The binder lay over a strand-rich face of its target, the CYTH domain-containing protein from the DPANN group, and also reached the loops at the edge of that face. This surface was heavily charged: acidic side chains clustered on one side, arginines on another, and a few apolar side chains lay between them. Everything reported here about structure and binding was computed; none of it was measured in a laboratory.

The target sequence was: MKEVEIKALLTEERYRYLKTLLPHKFRKVYEDNITTVKFRPHDVRVRYSDRVREVVLKDVDPTKVSRNELTIRLNTVDDCHKMIALLESVGLQQHPSWTTERADFVCEKDCHEYTLSLQHIPNFAYLLEAEIMTDEPHKHIPNLKKILSNLGCEPLDADQFKARINEYIAKYGR

The binder was a nanobody, numbered sequentially along the chain shown, and the starting design was: QVQLVESGGGLVQAGGSLRLSCAASGSTSSIRRRGWYRQAPGKQRELVAAIYELGTIIYADSVKGRFTLSRDNAKNTVYLQMNSLKPEDTAVYYCNVKSFGYYWGQGTQVTVSS

Folding the sequences together gives this model.
């Protein structure tokens, strides 16, 4: 089975509308505000929230098709702050941190469990993701797209989404 | 880096009961969904039941009223109580968790004889 997802970029107006609509239309199954601190030159990230406290090292070899990740759970938010200080002390440099405001909802359609993820990354993007775990990705892509379009969103496949994000980054910077 | 240990499968007569367990270890703080899928011979793997972090539980229509999913957060374990078993429930049952990715157990065989 594979995760299949379709994404949409949202205007702020659409995001605010969906933020009020989705809890009345679907069951909320996850909610979090995750702070991410990313480092360079090695892609190390410290992530924390009420539910998440971890440090992640991503494989820095850009020639690999698949990248490995090492994840270590931390016990407290204070441990996350200590980890940030440790990483800086050994010479890694911090990007500006960001927060992802995230809420997930279950959408049942045609006897299948779809998940909607409404996300806001301040100063970057508003987005809605529709996803399903399936052995038949091609069968579910039309339903994923229809779920998004029925919510007034433009469904983008992965390549279209990446292109839109890259255009945004090139225009408005880092 | 989630490791899953499944137990409780076996052979049972129709109308009987079994209880499956799935214990998670490793990076469990980011787990947002735990559940069970099953795969009968020649069929696709299908959702049986799932529990989300906020407590919502989803069941497949074919098992509603007969199967009960529960969790013990202190043990990082989910349980599937399967009652009123039918021969159609015969399958390999897979534990599944979602965190930043999906993780699968090795599967446990459940066989329901008539």
């Amino acid at each position: 089975m594979k995760e299949v997802e379709i994404k949409a970029l949202l205007t702020e107006e659409r995001y605010r509308y969906l933020k009020t609509l989705l809890p009345h239309k679907f069951r909320k199954v996850y909610e979090d505000n995750i702070t991410t601190v990313k480092f360079r030159p090695h892609d190390v990230r410290v992530r924390y929230s009420d539910r998440v406290r971890e440090v992640v090292l991503k494989d820095v070899d850009p020639t690999k098709v698949s990248r490995n990740e090492l994840t270590i759970r931390l016990n407290t938010v204070d441990d996350c702050h200590k980890m940030i200080a440790l990483l800086e002390s050994v010479g890694l440099q911090q990007h500006p941190s960001w927060t992802t405001e995230r809420a997930d909802f279950v959408c049942e359609k045609d006897c299948h469990e779809y998940t909607l993820s409404l996300q806001h990354i301040p100063n970057f993007a508003y987005l809605l993701e529709a996803e399903i775990m399936t052995d038949e990705p091609h069968k579910h892509i039309p339903n994923l797209k229809k779920i998004l379009s029925n919510l007034g969103c433009e469904p983008l496949d992965a390549d279209q989404f990446k292109a839109r994000i890259n255009e945004y980054i090139a225009k408005y910077g880092r | 880096q989630v490791q899953l240990v499944e137990s409780g499968g076996g052979l049972v007569q129709a109308g009987g009961s079994l209880r499956l367990s799935c214990a998670a270890s490793g990076s469990t703080s980011s787990i947002r969904r735990r559940g069970w899928y099953r795969q009968a011979p020649g069929k696709q793997r299908e959702l049986v039941a799932a529990i989300y972090e906020l407590g919502t539980i989803i069941y497949a229509d074919s098992v509603k009223g007969r199967f009960t999913l529960s969790r013990d957060n202190a043990k990082n374990t989910v349980y599937l109580q399967m009652n009123s078993l039918k021969p159609e429930d015969t399958a390999v049952y897979y534990c599944n968790v979602k965190s930043f990715g999906y993780y699968w157990g090795q599967g446990t065989q459940v066989t329901v004889s008539s």

In the modelled starting complex, the third binding loop (CDR3) sat over the acidic side. Binder Lys98 formed salt bridges with target Glu3 and Glu131, although it also lay close to the like-charged target Arg102, and binder Tyr102 packed against target Glu3 and Met133. In CDR2, binder Tyr52 packed on target Val29, Val106 and Glu113 and hydrogen-bonded to Glu113, Leu54 covered target Lys28, Val29 and Tyr30, and Ile58 met target Val106. In CDR1, binder Arg33 formed a salt bridge with target Glu113. Framework residues Tyr37, Arg45 and Trp104 packed around target Met1. Each mutant below was compared with the template, meaning the best design up to that point.

The first mutant carried Lys98 to His, in CDR3. It would seem that this mutation left predicted affinity for the target much lower, and the template stood. Lys98 had bridged target Glu3 and Glu131. The model gave no reliable placement for His98, so its contacts could not be read. Histidine is shorter and at most partly charged at neutral pH, which probably made it a poor partner for two acids.

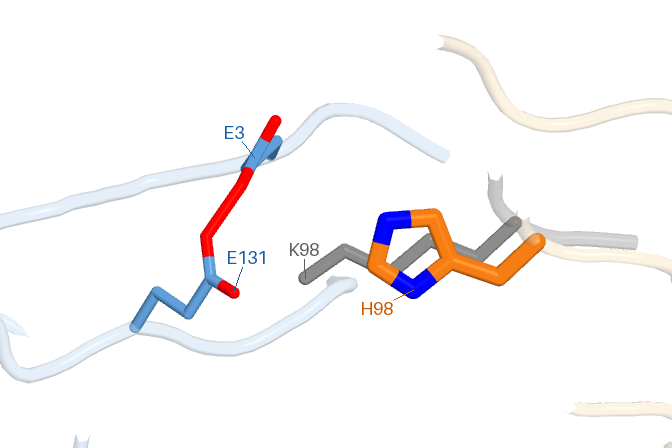
Lys98 to His beside target Glu3 and Glu131, with the old side chain in gray, the new one in orange and the target residues in blue. In every panel, a dashed line is a polar contact in that particular model; the text counts only contacts that most of the models share.

The next mutant carried Tyr102 to Arg, also in CDR3. Looking at this mutation, the predicted binding verdict was unfavorable, and the template was kept. Tyr102 had packed on target Glu3 and Met133, whereas the position of Arg102 in the binder could not be modelled with confidence. A long, charged side chain was perhaps ill suited to the apolar Met133, even with an acid nearby.

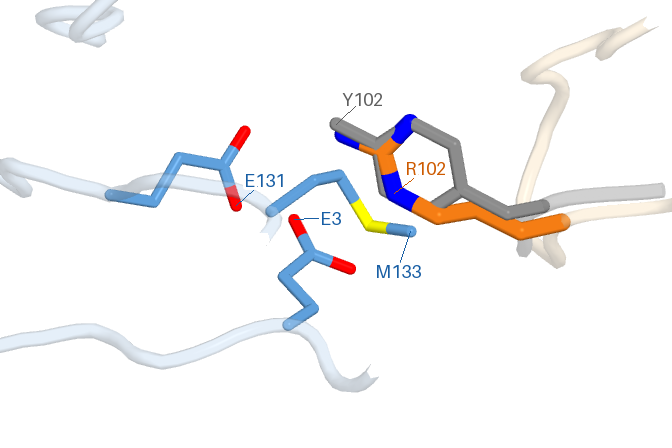
Tyr102 to Arg near target Glu3, Glu131 and Met133.

A triple mutant followed, with Arg32 to Thr in CDR1 and Tyr52 to Ala and Leu54 to Ile in CDR2. Swap in these three mutations, and the binder was predicted to end up much weaker; the template did not change. Arg32 had packed on target Tyr30 while sitting close to the like-charged target Arg102. Tyr52 had covered target Val29, Val106 and Glu113, with a hydrogen bond to the last, and Leu54 had covered Lys28, Val29 and Tyr30. No trustworthy pose showed what replaced these contacts. Alanine is too small to restore what Tyr52 supplied, which may have contributed, but the three effects could not be separated.

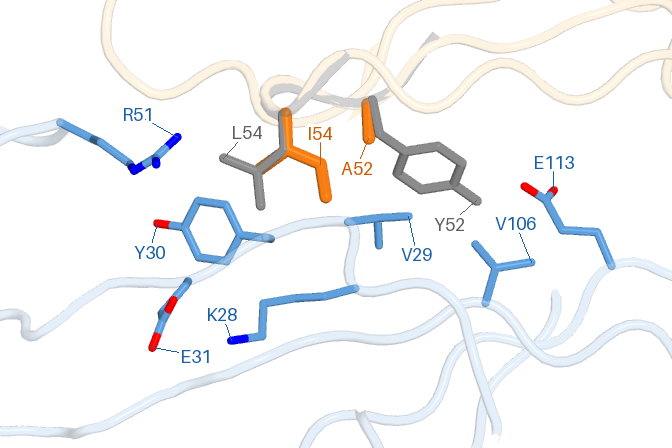
Tyr52 to Ala and Leu54 to Ile, laid onto the earlier design's pose, near target Lys28, Val29, Tyr30, Glu31, Arg51, Val106 and Glu113.

Another triple mutant combined Ser27 to Arg in CDR1, Leu54 to Ser in CDR2 and Tyr102 to Ser in CDR3. As long as these mutations were included, the binder was expected to underperform the template by a wide margin, so none was carried forward. Ser27 had made only marginal contact with target Thr71. Leu54 had packed on target Lys28, Val29 and Tyr30, and Tyr102 on Glu3 and Met133. The new contacts could not be modelled reliably. Two sizeable side chains had given way to small, polar serine, a plausible reason for the loss, though no single mutation could be blamed.

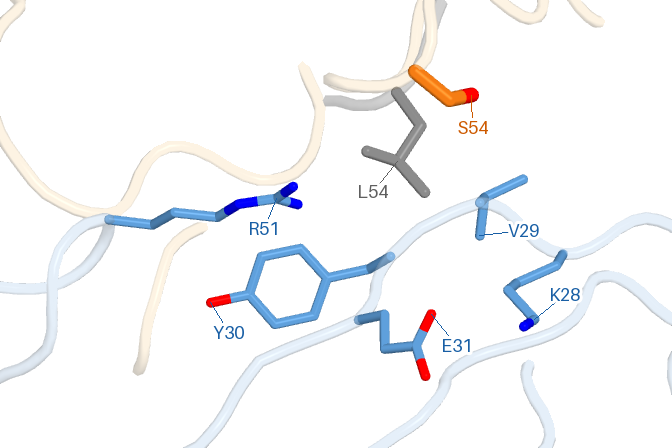
Leu54 to Ser near target Lys28, Val29, Tyr30, Glu31 and Arg51.

The following mutant carried Ser29 to Tyr, in CDR1. Upon this mutation, the complex with the target was predicted to form more readily, and the mutant became the template. Ser29 had touched only target Arg73. Tyr29 packed on target Arg51, Arg53 and Asn75, and its side chain hydrogen-bonded to the backbone of Leu74. Binder Phe100 moved its packing from target Arg47 to Arg73. The likely benefit was size: a broad aromatic ring could cover far more of this arginine-rich surface than serine could.

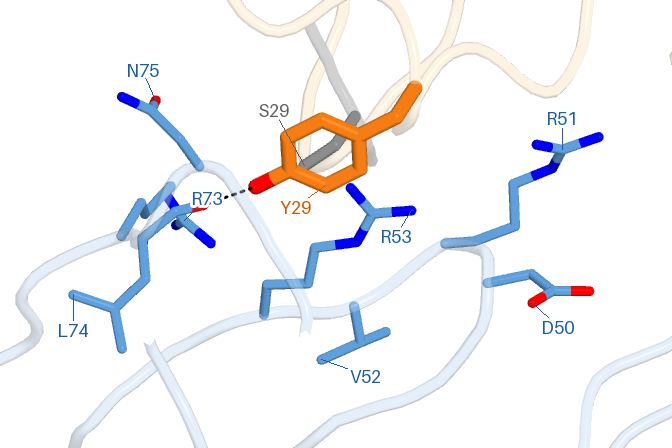
Ser29 to Tyr near target Asp50, Arg51, Val52, Arg53, Arg73, Leu74 and Asn75.

Next came Thr56 to Val, in CDR2. It would seem that this mutation left predicted affinity for the target higher, and Val56 joined Tyr29 in the template. The listed contacts did not explain the gain, since both side chains packed on target Arg27 and Val29. One possibility is that valine, lacking threonine's hydroxyl, was the better match for the apolar Val29.

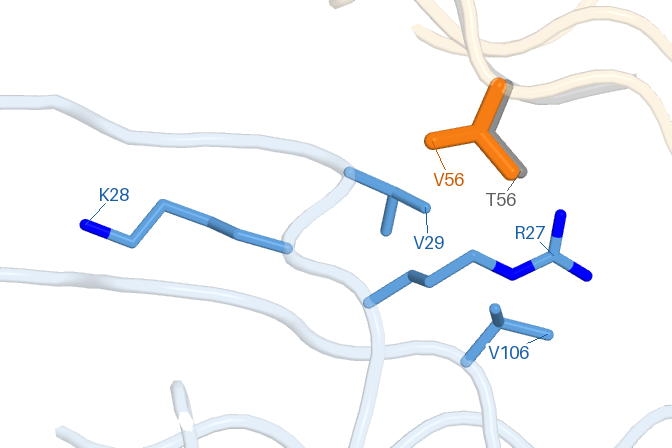
Thr56 to Val near target Arg27, Lys28, Val29 and Val106.

The next mutant joined Arg32 to Tyr in CDR1 with Ser99 to Ala and Phe100 to Tyr in CDR3. Looking at these mutations together, the predicted binding verdict was favorable, and all three entered the template. Arg32 had packed on target Tyr30 near the like-charged Arg102; Tyr32 kept the packing on Tyr30 and added packing and a hydrogen bond to target Asp104. Position 99 had no steady target contact before or after. Tyr100 kept the packing on target Arg73 and gained a hydrogen bond to the backbone of Arg53, while the backbone of binder Ile57 hydrogen-bonded to target Arg27. The added polar contacts may have helped, but the gain belonged to the set, not to any one member.

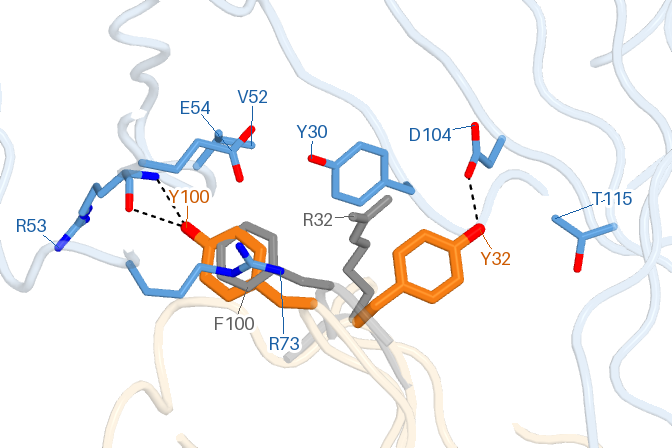
Arg32 to Tyr and Phe100 to Tyr near target Tyr30, Val52, Arg53, Glu54, Arg73, Asp104 and Thr115.

Tyr102 to His was then tried alone. Swap in this mutation, and the binder was predicted to end up binding much like the template, which was retained. In this template Tyr102 hydrogen-bonded to target Glu3 and packed on Glu3 and Met133, and His102 did the same. Binder Tyr52 lost its packing on target Val106, and the Ile57 backbone lost its hydrogen bond to Arg27. Histidine, also aromatic and able to hydrogen-bond, probably served as a fair substitute.

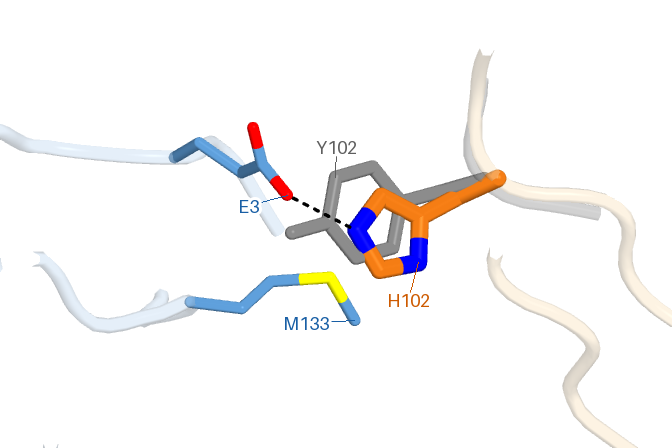
Tyr102 to His near target Glu3 and Met133.

The next mutant carried Tyr100 to Gly, in CDR3. As long as this mutation was included, the binder was expected to track the template closely, and the template stayed in place. Tyr100's packing on target Arg73 and its hydrogen bond to the backbone of Arg53 both vanished, leaving Gly100 without a steady target contact. Binder Tyr29 also lost its packing on Arg51, and the Ile57 backbone its bond to Arg27. The contacts at position 100 were apparently worth little.

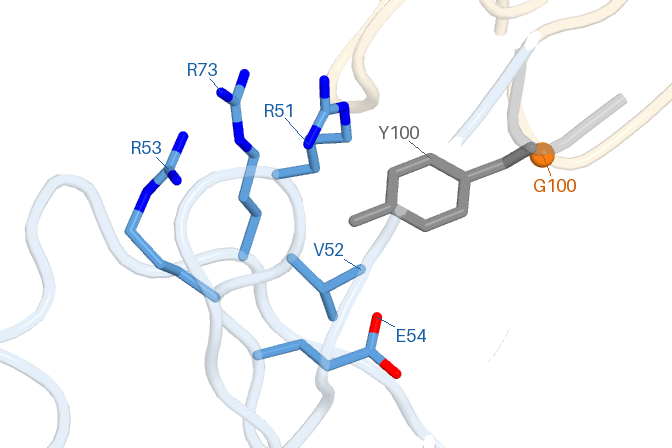
Tyr100 to Gly near target Arg51, Val52, Arg53, Glu54 and Arg73.

Tyr32 to His, in CDR1, came next. Upon this mutation, the complex with the target was predicted to form about as readily, and Tyr32 was retained. His32 still packed on target Tyr30 but gave up both the packing and the hydrogen bond to Asp104. Around it, the Tyr29 backbone gained a hydrogen bond to target Arg51 and binder Glu53 packed on Tyr30, while binder Lys98 came close to the like-charged Arg102 and the Ile57 backbone lost its bond to Arg27. Packing on Tyr30 was perhaps what mattered most here.

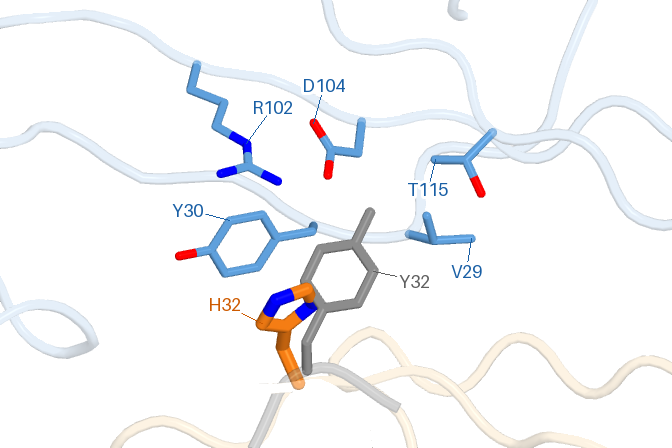
Tyr32 to His near target Val29, Tyr30, Arg102, Asp104 and Thr115.

Tyr32 to Arg restored the starting residue within the improved template. It would seem that this mutation left predicted affinity for the target about where it was, so the template was unchanged. Arg32 packed on target Tyr30 but lost Asp104 and again lay near the like-charged Arg102. The Tyr29 backbone bonded to target Arg51 and Tyr100 packed on Val52, while the Ile57 backbone bond to Arg27 was lost. This suggested that Arg32 to Tyr had not, by itself, accounted for much of the earlier triple mutant's gain.

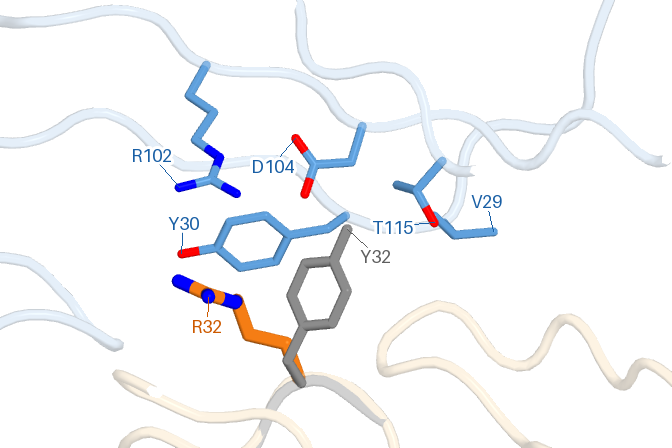
Tyr32 to Arg near target Val29, Tyr30, Arg102, Asp104 and Thr115.

Another triple mutant combined Tyr29 to Met in CDR1, Tyr52 to Asn in CDR2 and Lys98 to Phe in CDR3. Looking at these mutations, the predicted binding verdict was strongly unfavorable, and all were set aside. Tyr29 had covered target Arg51, Arg53 and Asn75 and bonded to the backbone of Leu74; Tyr52 had packed on Val29, Val106 and Glu113 and bonded to Glu113; Lys98 had bridged Glu3 and Glu131. The replacements had no dependable modelled pose. Uncharged phenylalanine could not form Lys98's salt bridges, a probable part of the loss, but the shares of the three remained unknown.

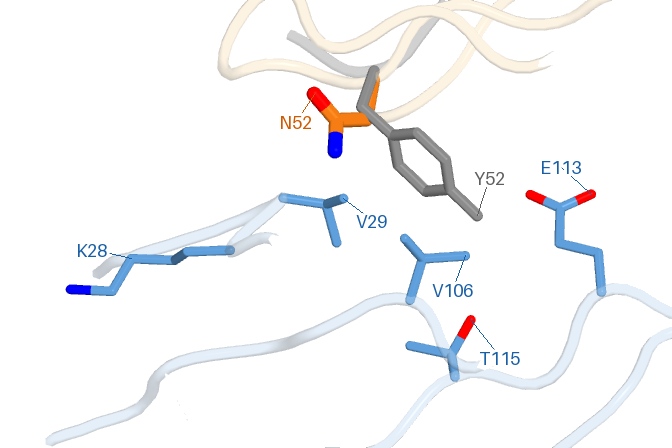
Tyr52 to Asn, laid onto the earlier design's pose, near target Lys28, Val29, Val106, Glu113 and Thr115.

Tyr100 to Thr revisited CDR3. Swap in this mutation, and the binder was predicted to end up binding just about like the template, which remained. Thr100, like glycine before it, had no steady target contact, so the packing on Arg73 and the bond to the Arg53 backbone were gone. Binder Tyr29 shifted its packing from target Arg51 to Arg73, Tyr52 lost Val106, and the Ile57 backbone lost Arg27. Tyr29's new packing on Arg73 may have offset part of what Tyr100 gave up.

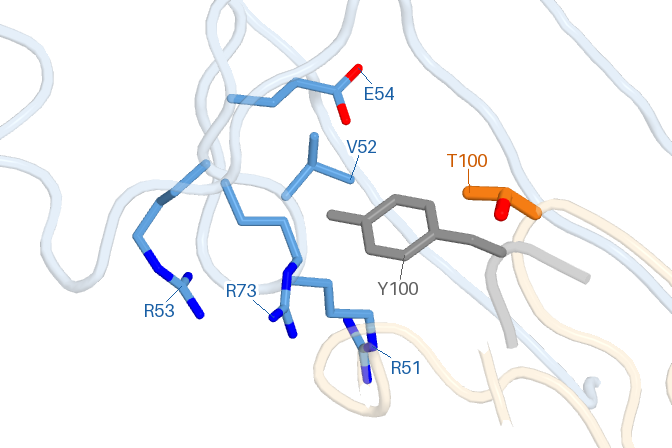
Tyr100 to Thr near target Arg51, Val52, Arg53, Glu54 and Arg73.

The next mutant carried Tyr29 to Phe, in CDR1. As long as this mutation was included, the binder was expected to perform on a par with the template, and Tyr29 was kept. Phe29 packed on target Arg73 instead of Arg51, Arg53 and Asn75, and without a hydroxyl it lost the hydrogen bond to the Leu74 backbone. Binder Ser30 picked up packing on Arg51, while Tyr52 lost Val106. The aromatic ring, present in both residues, probably mattered more than the hydroxyl.

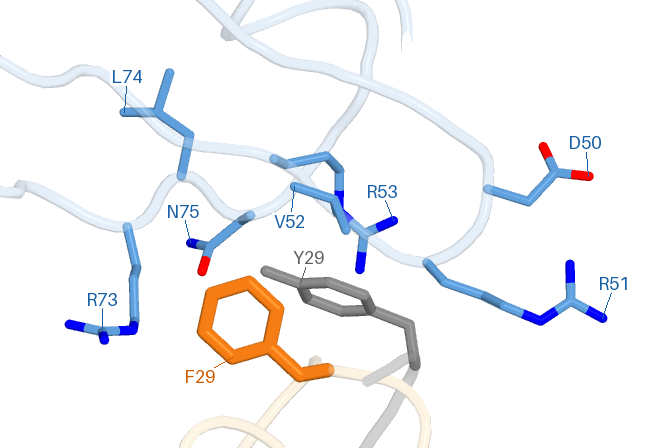
Tyr29 to Phe near target Asp50, Arg51, Val52, Arg53, Arg73, Leu74 and Asn75.

Ile58 to Gly tested the far end of CDR2. Upon this mutation, the complex with the target was predicted to form much less readily, and the template stood. Ile58 had packed on target Val106 and Glu108; Gly58 merely grazed Glu113. Binder Arg33 also lost its salt bridge with Glu113, although Tyr100 gained packing on Val52. Glycine has no side chain with which to cover Val106, the likeliest source of the damage.

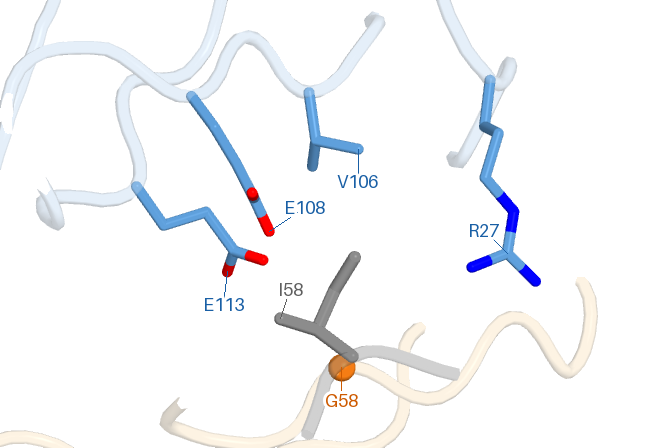
Ile58 to Gly near target Arg27, Val106, Glu108 and Glu113.

Tyr102 to Val returned to the acidic side. It would seem that this mutation left predicted affinity for the target roughly where it was, and Tyr102 stayed in the template. Val102 kept the packing on target Glu3 and Met133 but lost the hydrogen bond to Glu3. Binder Tyr37 gained packing on Met133, while Tyr52 lost Val106 and the Ile57 backbone lost Arg27. Valine's apolar side chain presumably still suited Met133.

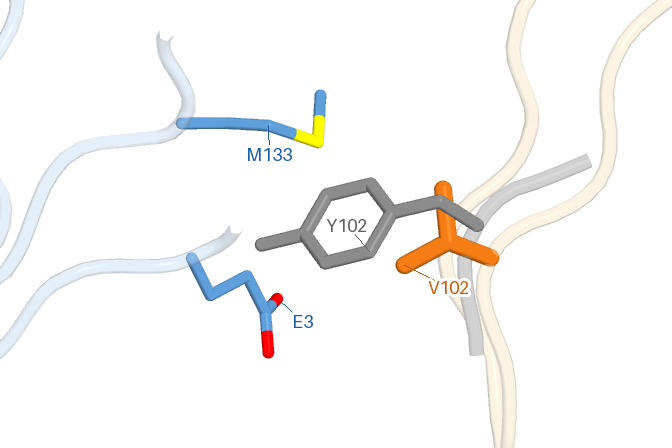
Tyr102 to Val near target Glu3 and Met133.

A further triple mutant carried Arg34 to Met in CDR1, Glu53 to Ala in CDR2 and Tyr102 to His in CDR3. Looking at these mutations together, the predicted binding verdict was favorable, and all three entered the template. Position 34 had no steady target contact before or after. Glu53 had packed on target Arg51, while Ala53 only skimmed Val29, Tyr30 and Arg51. His102 kept the packing on Glu3 and Met133 and the hydrogen bond to Glu3. Binder Tyr37 gained Met133 and the Leu54 backbone bonded to that of Val29, while Tyr52 lost Val106 and the Ile57 backbone lost Arg27. Since Tyr102 to His had been neutral alone, the gain probably depended on one or both of the other mutations, but the contacts did not settle which.

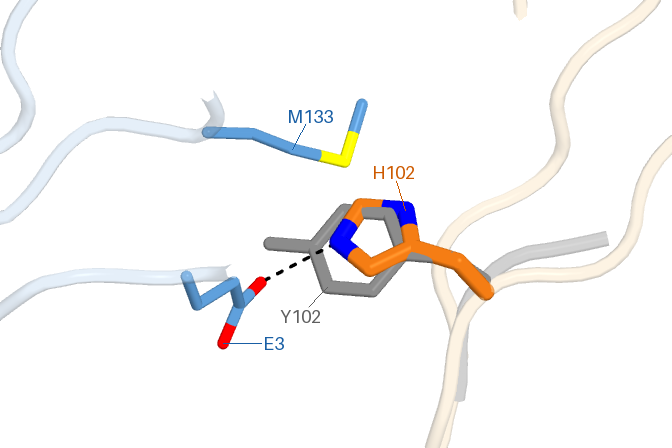
Tyr102 to His, from the mutant that also carried Arg34 to Met and Glu53 to Ala, near target Glu3 and Met133.

The last mutant combined Tyr29 to Ser in CDR1, Val56 to Asn in CDR2 and His102 to Arg in CDR3. Swap in these mutations, and the binder was predicted to end up far weaker, so the template held. Tyr29 had covered target Arg51, Arg53 and Asn75 and bonded to the Leu74 backbone, Val56 had packed on Arg27 and Val29, and His102 had packed on Glu3 and Met133 and bonded to Glu3. No credible pose showed the new contacts. Serine's small size probably cost the coverage Tyr29 had provided, but the trial did not divide the loss among the three.

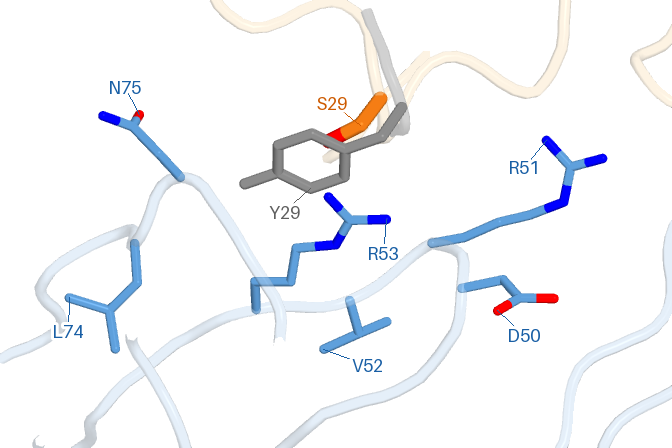
Tyr29 to Ser, laid onto the earlier design's pose, near target Asp50, Arg51, Val52, Arg53, Leu74 and Asn75.

The best design overall was therefore the mutant that introduced Met34, Ala53 and His102, on top of Tyr29, Tyr32, Val56, Ala99 and Tyr100. It was predicted to bind far better than the starting design, and its sequence was: QVQLVESGGGLVQAGGSLRLSCAASGSTYSIYRMGWYRQAPGKQRELVAAIYALGVIIYADSVKGRFTLSRDNAKNTVYLQMNSLKPEDTAVYYCNVKAYGHYWGQGTQVTVSS

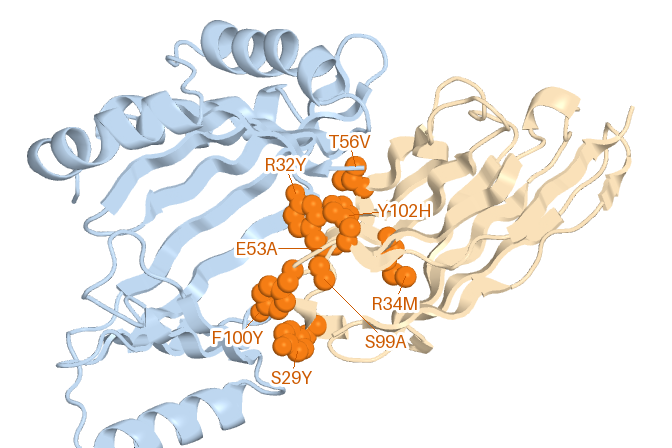
The whole final complex, with the target in pale blue, the binder in pale orange and the side chains that differ from the start shown as orange spheres.

Taken together, the predictions favored a binder that met each part of this surface with matching chemistry. Beside target Glu3 and Glu131, they favored lysine at position 98: histidine alone was much worse, and phenylalanine appeared only in a failing combination. Over the arginine-rich edge, they favored an aromatic residue at position 29, with tyrosine and phenylalanine nearly equal and serine weaker. Against target Val106, position 58 called for an apolar side chain with some bulk, as isoleucine had and glycine lacked. Valine was preferred to threonine at position 56. Tyr52 and Leu54 appeared worth keeping for their contacts around target Val29, though their replacements were tested only in combinations.

Other positions were more forgiving. Position 102 accepted tyrosine, histidine or valine against target Met133, but arginine was worse. Position 32 accepted tyrosine, histidine or arginine, and position 100 tolerated even glycine, so new contacts there promised little by themselves. Met34 and Ala53 came with a gain whose source stayed unresolved. Above all, the predictions advised against removing the charge at position 98, stripping the side chain from position 58, or replacing several contact residues at once with small or polar ones.